Changes to a helical minibinder against a bacterial NifU family protein

The site on this NifU family protein posed a mixed chemical problem. Its helices presented nonpolar and aromatic side chains beside charged and polar ones, and an adjoining loop ran through glycine, cysteine, proline and methionine. A binder had to cover the greasy surface while accommodating the polar groups around it.

Target sequence: MRLFRRRPDPEPLDELSESVKAAVDSIGPYARSHGGAIEFVSVEGRIARVRLKGACKGCPMSDITLRLALEKEMKNRELPIDKVEAV

Starting binder, 94 residues: GSEGAGRVRRFLRRHKRIVRRNREEYRRNTPLLLMIVHRAKRLIHEEFEGEPDPERRRGAERLMIEIAELLLEYDDPLEMLEDMERRYEEFLRQ

Here is the predicted structure of the unmutated complex.
């Protein structure tokens, strides 16, 4: 038991990050139907960062299309995000 | 091959019909547009994966990227599909 070493609690998401995460989550069912997953990571300025997993990871045909679909969804939601990047 | 081009052409014709009848639903539904674009790219990939000319293979890869970029260029899903078709047919003529 490592009771004497604790990591700090994660900070709660701000309102923009919560909205961006919701947009990312809305594409989640599509990613899962193709054997993959998308995870929200962070917002830095006007860039949303996500992580692709499973069948979505490392596949050029899926990567760019998913990132562009997320950018379109953020535009539809009128979020101040210019670009989605995979980490 | 000519069978691959037939599959892409039939896919685009079918989905233009569906989108024309359901324009507002598709405009607001990013997962539906994503499915169309992903499937179109998959069909183009399958058409050209055995292509012996490396320049043609690279051209098909560029076409697939251009088609994905159309997601951001159009608010109207029918105009998106019409541009996709024009780019595909222009590529076939090269």
């Amino acid at each position: 038991m490592r009771l004497f070493r604790r990591r700090p609690d994660p900070e709660p998401l701000d309102e923009l990050s919560e909205s961006v995460k919701a947009a990312v989550d809305s594409i989640g069912p599509y990613a899962r139907s193709h054997g993959g997953a998308i995870e929200f990571v962070s917002v830095e300025g006007r860039i949303a960062r996500v992580r692709l997993k499973g069948a979505c990871k490392g596949c050029p045909m899926s990567d760019i299309t998913l990132r562009l679909a997320l950018e379109k969804e953020m535009k539809n939601r009128e979020l101040p995000i210019d670009k989605v990047e995979a980490v | 091959g000519s069978e691959g081009a037939g599959r892409v052409r039939r896919f685009l014709r079918r989905h233009k019909r569906i989108v024309r009848r359901n324009r507002e639903e598709y405009r607001r539904n990013t997962p539906l547009l994503l499915m169309i674009v992903h499937r179109a790219k998959r069909l183009i990939h399958e058409e050209f994966e055995g292509e012996p000319d490396p320049e043609r293979r690279r051209g098909a890869e560029r076409l697939m990227i251009e088609i994905a970029e159309l997601l951001l260029e159009y608010d109207d899903p029918l105009e998106m599909l019409e541009d996709m078709e024009r780019r595909y047919e222009e590529f076939l003529r090269q």

The binder met the target mainly through its third and fourth helices. All structures were modelled, and every statement about binding is a prediction drawn from those models, with nothing measured. Each mutant was made from, and compared with, the best design so far, called the template.

Mutant 1. L to F at position 72 altered a helix 4 leucine that packed against target L68, E71 and K72. Predicted affinity decreased sharply. No reliable bound arrangement emerged, so the cause was uncertain, though a rigid aromatic ring may have fitted poorly among those side chains.

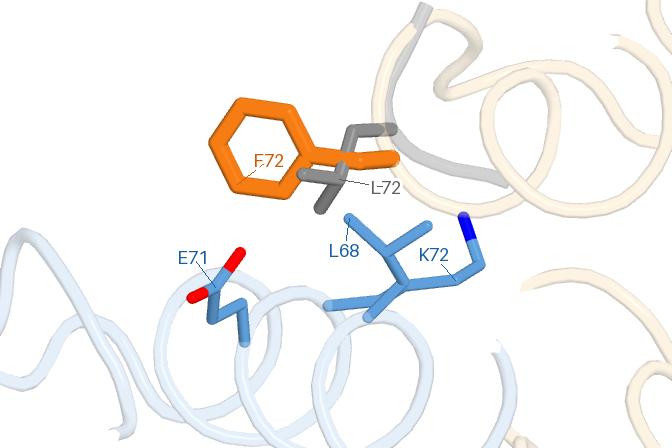
L to F at binder position 72 beside target L68, E71 and K72, with the old side chain gray, the new one orange and the target's residues blue. Here and below, any dashes link polar atoms that lie close in one sampled model; the description keeps to bonds found in a majority of the models.

Mutant 2. Two changes were combined, L to M at position 34 and L to M at position 72. Binder L34, in helix 3, lay against target Y30, T65, L66 and A69, and L72 against target L68, E71 and K72. The pair caused a large decrease in predicted affinity, and the binder could not be placed with confidence. Methionine is nonpolar but unbranched and more flexible, so shape may have mattered at one or both sites.

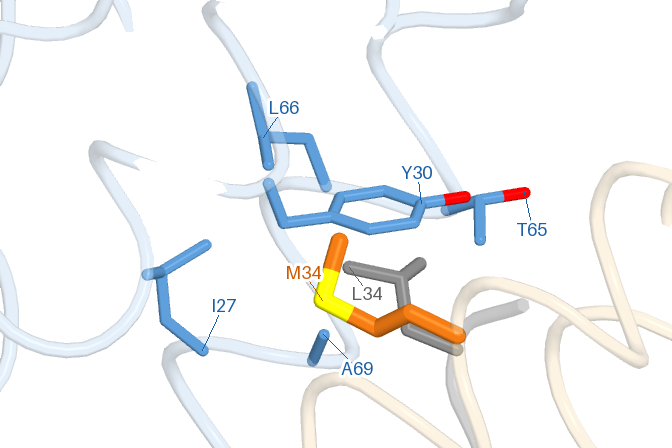
L to M at position 34, with target I27, Y30, T65, L66 and A69.

Mutant 3. P to I at position 31 replaced a helix 3 proline resting on target I27. Predicted affinity was essentially unchanged. The isoleucine only grazed target S26 and Y30, while binder T30 lost target I27 and binder L34 lost target L66. These particular contacts appeared dispensable.

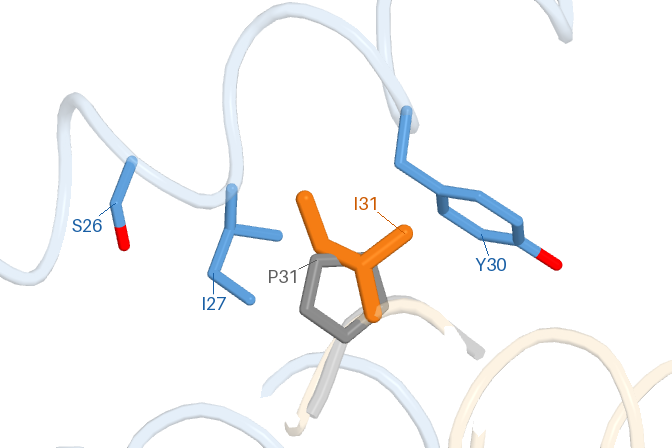
P to I at position 31, with target S26, I27 and Y30.

Mutant 4. L to S at position 34 came with D to E at position 75. The leucine had touched target Y30, T65, L66 and A69, whereas the aspartate, in a binder loop, had no stable target contact. Predicted affinity decreased greatly, and modelling gave no dependable complex. Placing a small polar group on a largely nonpolar patch was the likelier cause, although the changes were not separated.

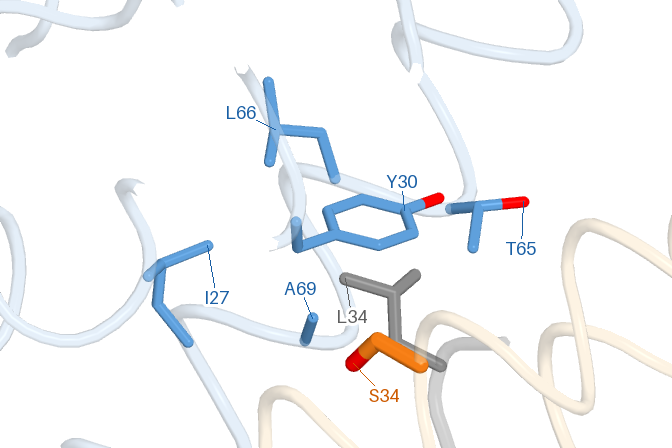
L to S at position 34, with target I27, Y30, T65, L66 and A69.

Mutant 5. L to G at position 34, made alone, removed the side chain lying on target Y30, T65, L66 and A69. A decrease in predicted affinity followed. The glycine backbone hydrogen-bonded to target Y30, and binder H38 to target H34, but binder L33 and A68 lost their packing. The new bonds apparently could not replace the leucine's nonpolar surface, and glycine also tends to loosen helices.

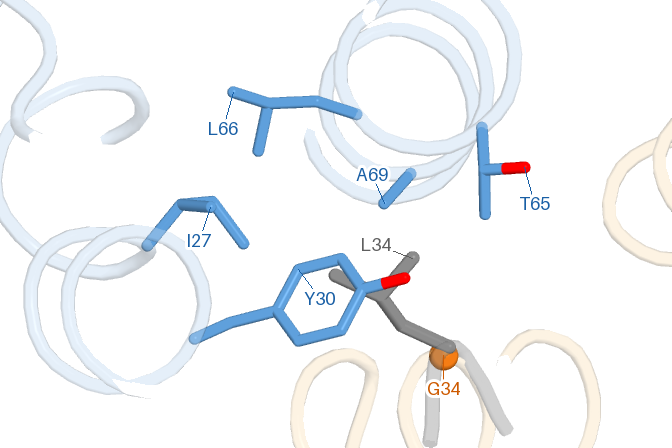
L to G at position 34, with target I27, Y30, T65, L66 and A69.

Mutant 6. K to L at position 41 replaced a helix 3 lysine that packed on target M61 and hydrogen-bonded to the M61 backbone and to target T65. Predicted affinity increased, and this mutant became the template. The leucine only brushed target P60 and T65, but binder H45 now packed on P60. Direct contacts did not explain the gain well; leucine may have let the helix settle against the target loop without partly burying a positive charge.

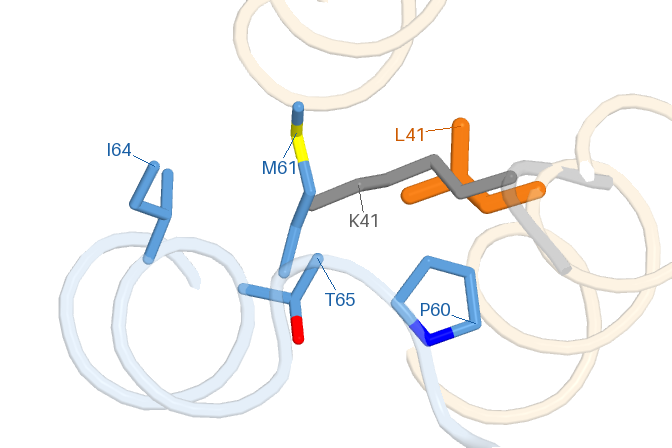
K to L at position 41, with target P60, M61, I64 and T65.

Mutant 7. L to A at position 34 was paired with A to I at position 68. Binder L34 had packed on target Y30, T65 and A69, and A68, in helix 4, had lightly touched target I64, T65 and L68. Predicted affinity decreased steeply. The binder shifted: A34 hardly reached its patch, I68 met target M61, and binder T30 lost target I27 and E73. Removing bulk from one helix while adding it to the other may have tipped the binding face.

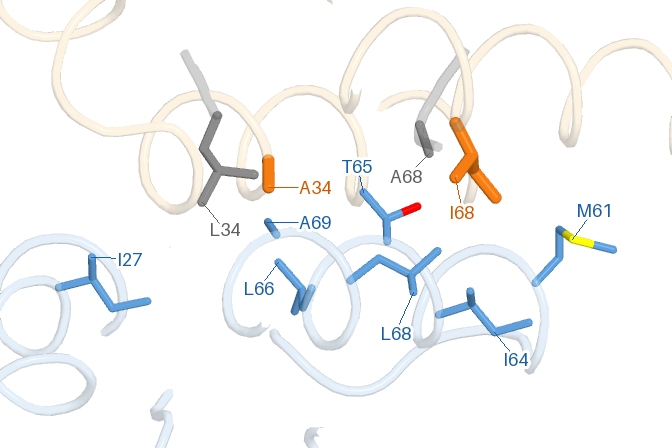
L to A at position 34 and A to I at position 68, with target I27, M61, I64, T65, L66, L68 and A69.

Mutant 8. L to F at position 41 enlarged a side chain that had just skimmed target P60 and T65. The result was a decrease in predicted affinity. The ring packed on target M61, I64 and T65, but binder H45 moved from target P60 to M61, and binder I65 lost M61. The ring seemed to win its contacts by displacing its neighbours.

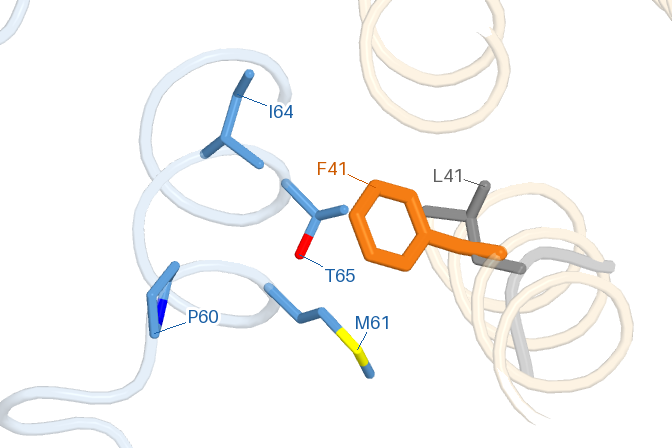
L to F at position 41, with target P60, M61, I64 and T65.

Mutant 9. The changes were R to K at position 42 and I to K at position 65. Binder R42 had fleetingly touched the target stretch from K57 to P60, and I65 had packed on target M61. Predicted affinity held about level, and the template was retained. Binder K42 made no lasting contact, while K65 still lay on M61, probably using the hydrocarbon part of its side chain.

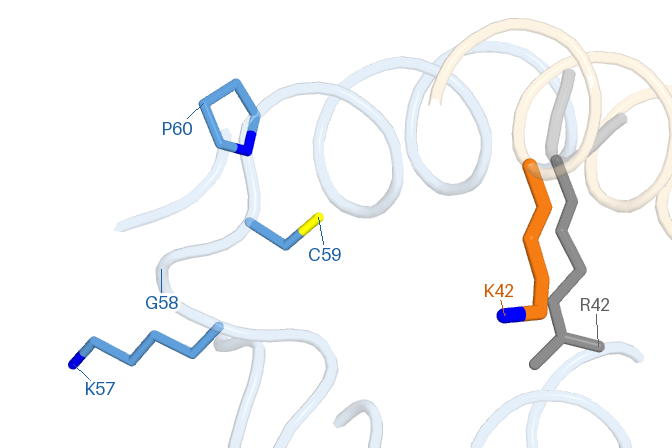
R to K at position 42, with target K57, G58, C59 and P60.

Mutant 10. L to V at position 41 and A to G at position 68 shrank two lightly engaged residues, the first near target P60 and T65, the second near target I64, T65 and L68. Together they decreased predicted affinity. Binder V41 packed on target M61, and G68 kept only a faint touch on target L68. The contacts offered little explanation, but both new residues favor helices less than those they replaced.

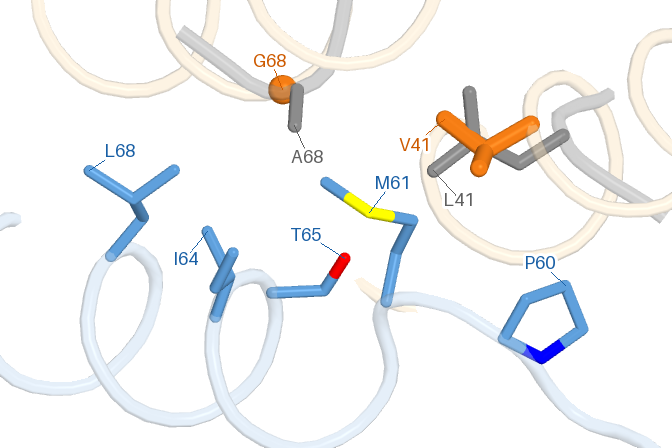
L to V at position 41 and A to G at position 68, with target P60, M61, I64, T65 and L68.

Mutant 11. L to V at position 33 accompanied Y to W at position 74. Both old residues met target K72, L33 by packing and the loop residue Y74 through a backbone hydrogen bond. There was a large decrease in predicted affinity. Binder W74 kept that bond and added packing, but V33 lost steady contact, and binder L71 and L72 lost their respective bond and packing to target K72. Either change could have disturbed the cluster around this lysine.

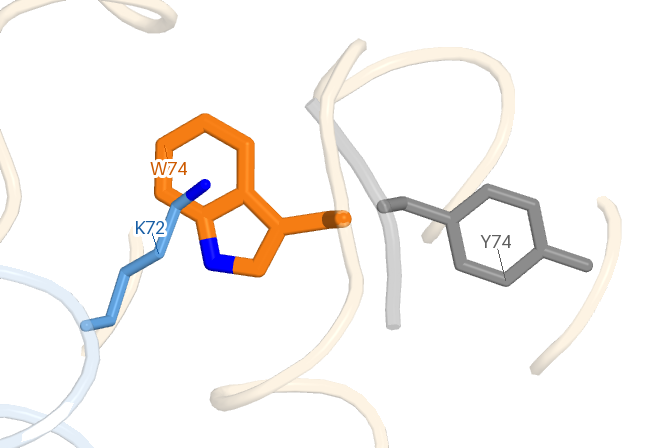
Y to W at position 74, with target K72.

Mutant 12. H to R at position 45 was made with I to L at position 65, residues that had packed on target P60 and M61, respectively. Predicted affinity increased, and both changes entered the template. Binder R45 packed on target G58 and P60 and hydrogen-bonded to the G58 backbone, while L65 covered target I64 as well as M61. Arginine's reach plausibly suited an exposed loop carbonyl, but the leucine's wider coverage may have contributed too.

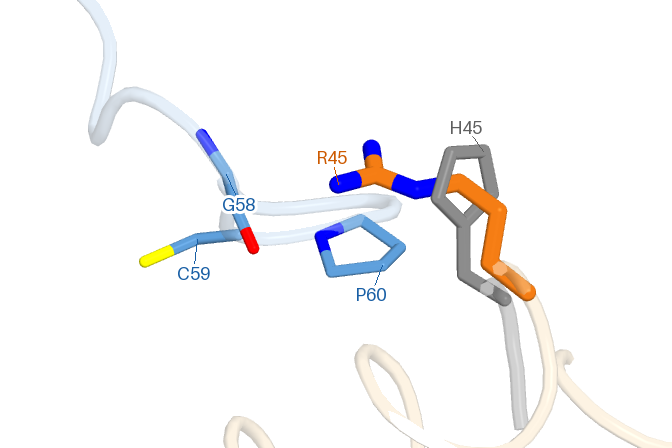
H to R at position 45, with target G58, C59 and P60.

Mutant 13. L to Y at position 33 and R to V at position 42 altered residues lying on target K72 and P60, respectively. With this pair predicted affinity increased, and the mutant became the template. Each new side chain kept the same partner, while binder R28 gained packing on target N76 and a hydrogen bond to its backbone. An aromatic face can suit a lysine chain, and a compact nonpolar group a proline ring, though neither change could be credited alone.

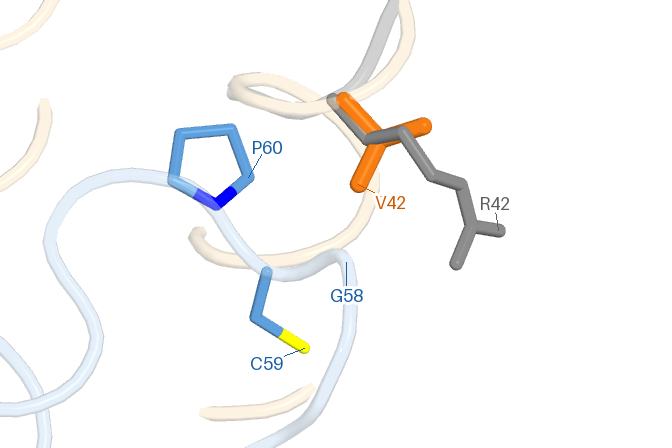
R to V at position 42, with target G58, C59 and P60.

Mutant 14. P to L at position 31 was combined with L to W at position 34. The proline had touched target I27, and the leucine target Y30, T65 and A69. Predicted affinity decreased substantially. Binder L31 added target Y30, and W34 spread over target I27, Y30, T65, L66 and A69, hydrogen-bonding to T65. However, binder H38 lost its packing on Y30 and T65 and its bond to T65, suggesting that the added bulk had crowded it out.

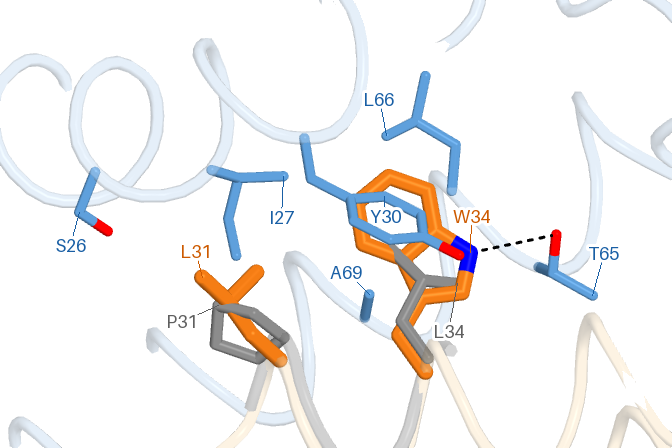
L to W at position 34 and P to L at position 31, with target S26, I27, Y30, T65, L66 and A69.

Mutant 15. L to I at position 34 went with V to A at position 37. Binder L34 had rested on target Y30, T65 and A69, and V37 had only skimmed T65. The decrease in predicted affinity was large. Binder I34 exchanged target T65 for I27, A37 had no persistent contact, and binder H38 lost its bond to T65 and its packing on Y30. Poorer coverage of target T65 was a plausible cause.

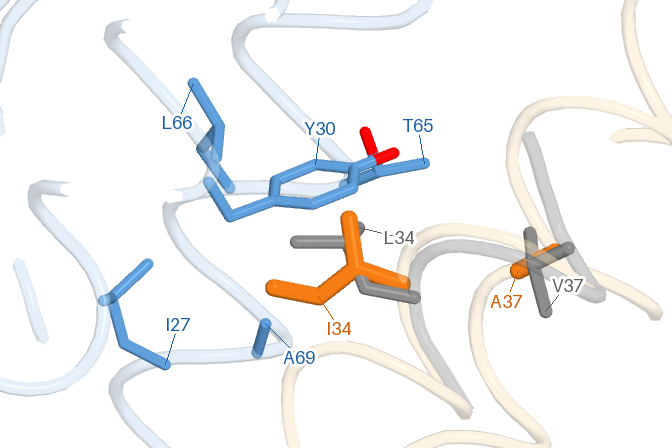
L to I at position 34 and V to A at position 37, with target I27, Y30, T65, L66 and A69.

Mutant 16. Y to L at position 33, which lay on target K72, was joined by L to I at position 34, which lay on target Y30, T65 and A69. Predicted affinity decreased heavily. Binder L33 still met K72, but I34 missed T65, and binder R28 let go of target N76. The isoleucine shared with mutant 15 was the natural suspect, though losing the tyrosine may also have mattered.

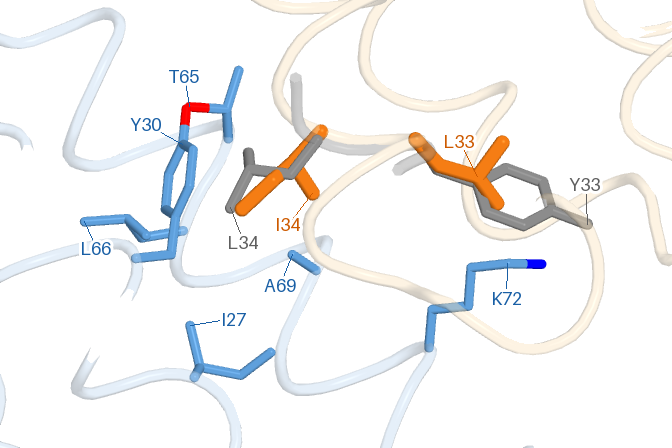
L to I at position 34 and Y to L at position 33, with target I27, Y30, T65, L66, A69 and K72.

Mutant 17. T to W at position 30 was tested with R to E at position 45. Binder T30 had packed on target I27, A69, K72 and E73 and hydrogen-bonded to E73 and N76; R45 had touched target P60 and bonded to the G58 backbone. Predicted affinity decreased drastically, and no trustworthy complex was obtained. Tryptophan was probably too large for the threonine's niche, and glutamate cannot normally donate a hydrogen bond to a carbonyl, so either could have been responsible.

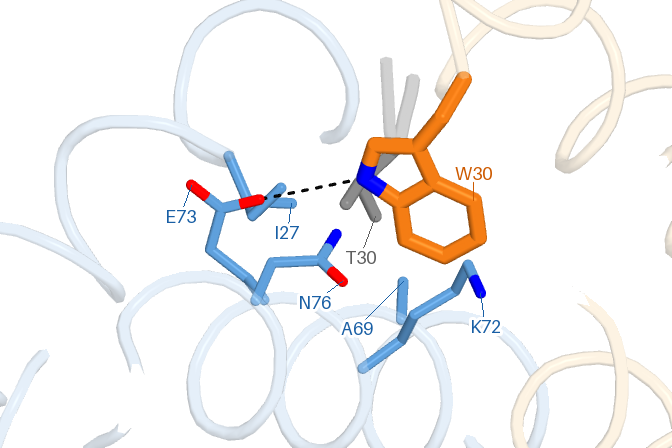
T to W at position 30, with target I27, A69, K72, E73 and N76.

Mutant 18. L to E at position 41 and L to V at position 72 replaced leucines that touched target P60 and M61 and target L68, E71 and K72, respectively. Predicted affinity stayed about the same, so neither change was kept. Binder E41 packed on and hydrogen-bonded to target T65, which binder H38 released, and V72 retained target L68 and K72. One polar partner for T65 may have stood in for another, so position 41 did not strictly need a nonpolar residue.

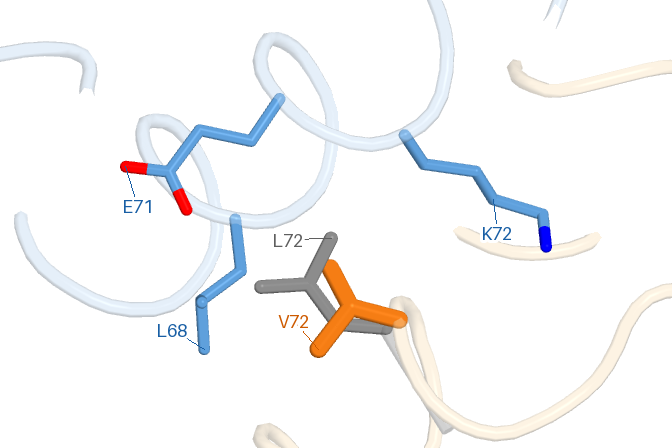
L to V at position 72, with target L68, E71 and K72.

Mutant 19. L to I at position 34 was made by itself, at the residue covering target Y30, T65 and A69. Predicted affinity decreased by a wide margin. Binder I34 again traded target T65 for I27, binder H38 lost its bond to T65, and binder V42 left target P60. This change alone was thus enough for a loss like those of mutants 15 and 16. The two residues are isomers, so branching next to the backbone probably spoiled the fit.

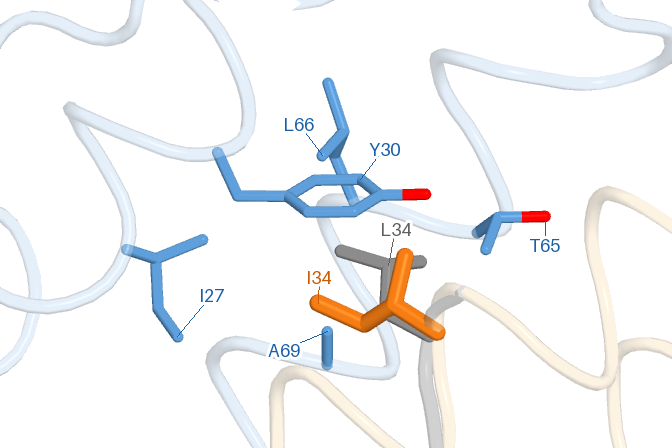
L to I at position 34, with target I27, Y30, T65, L66 and A69.

The best design was mutant 13, which carried L to Y at position 33, K to L at 41, R to V at 42, H to R at 45 and I to L at 65. Its modelled interface was confident, and its predicted affinity was greatly increased over that of the starting binder.

Final sequence: GSEGAGRVRRFLRRHKRIVRRNREEYRRNTPLYLMIVHRALVLIREEFEGEPDPERRRGAERLMLEIAELLLEYDDPLEMLEDMERRYEEFLRQ

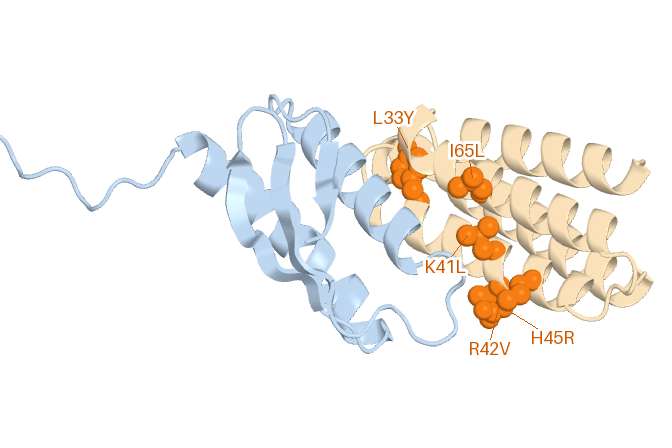
The whole final complex, with the target pale blue, the binder pale orange and the side chains that differ from the start shown as orange spheres.

The predictions favored, most consistently, leucine at binder position 34, on target Y30, T65 and A69. Every mutant that replaced it fared worse, whether the substitute was smaller, larger or an isomer. Beside it, the best design used H38 to hydrogen-bond to target Y30 and T65, and a small polar T30 to reach target E73 and N76. Around target K72 the models favored a cluster of binder Y33, L71, L72 and the Y74 backbone, with R28 on nearby target N76. Position 72 suited a branched aliphatic residue, leucine or, in one paired test, valine.

Along the target loop, the predictions favored moderately sized nonpolar side chains over P60 and M61, supplied by binder L41, V42, M64 and L65, with a long hydrogen-bond donor at position 45 reaching the target G58 backbone. Support for positions 33, 42, 45 and 65 came only from paired changes, and position 41 tolerated glutamate in one pair. The models argued against phenylalanine at 41 or 72, against replacing leucine at 34, and more generally against bulk that gained contacts of its own at its neighbours' expense.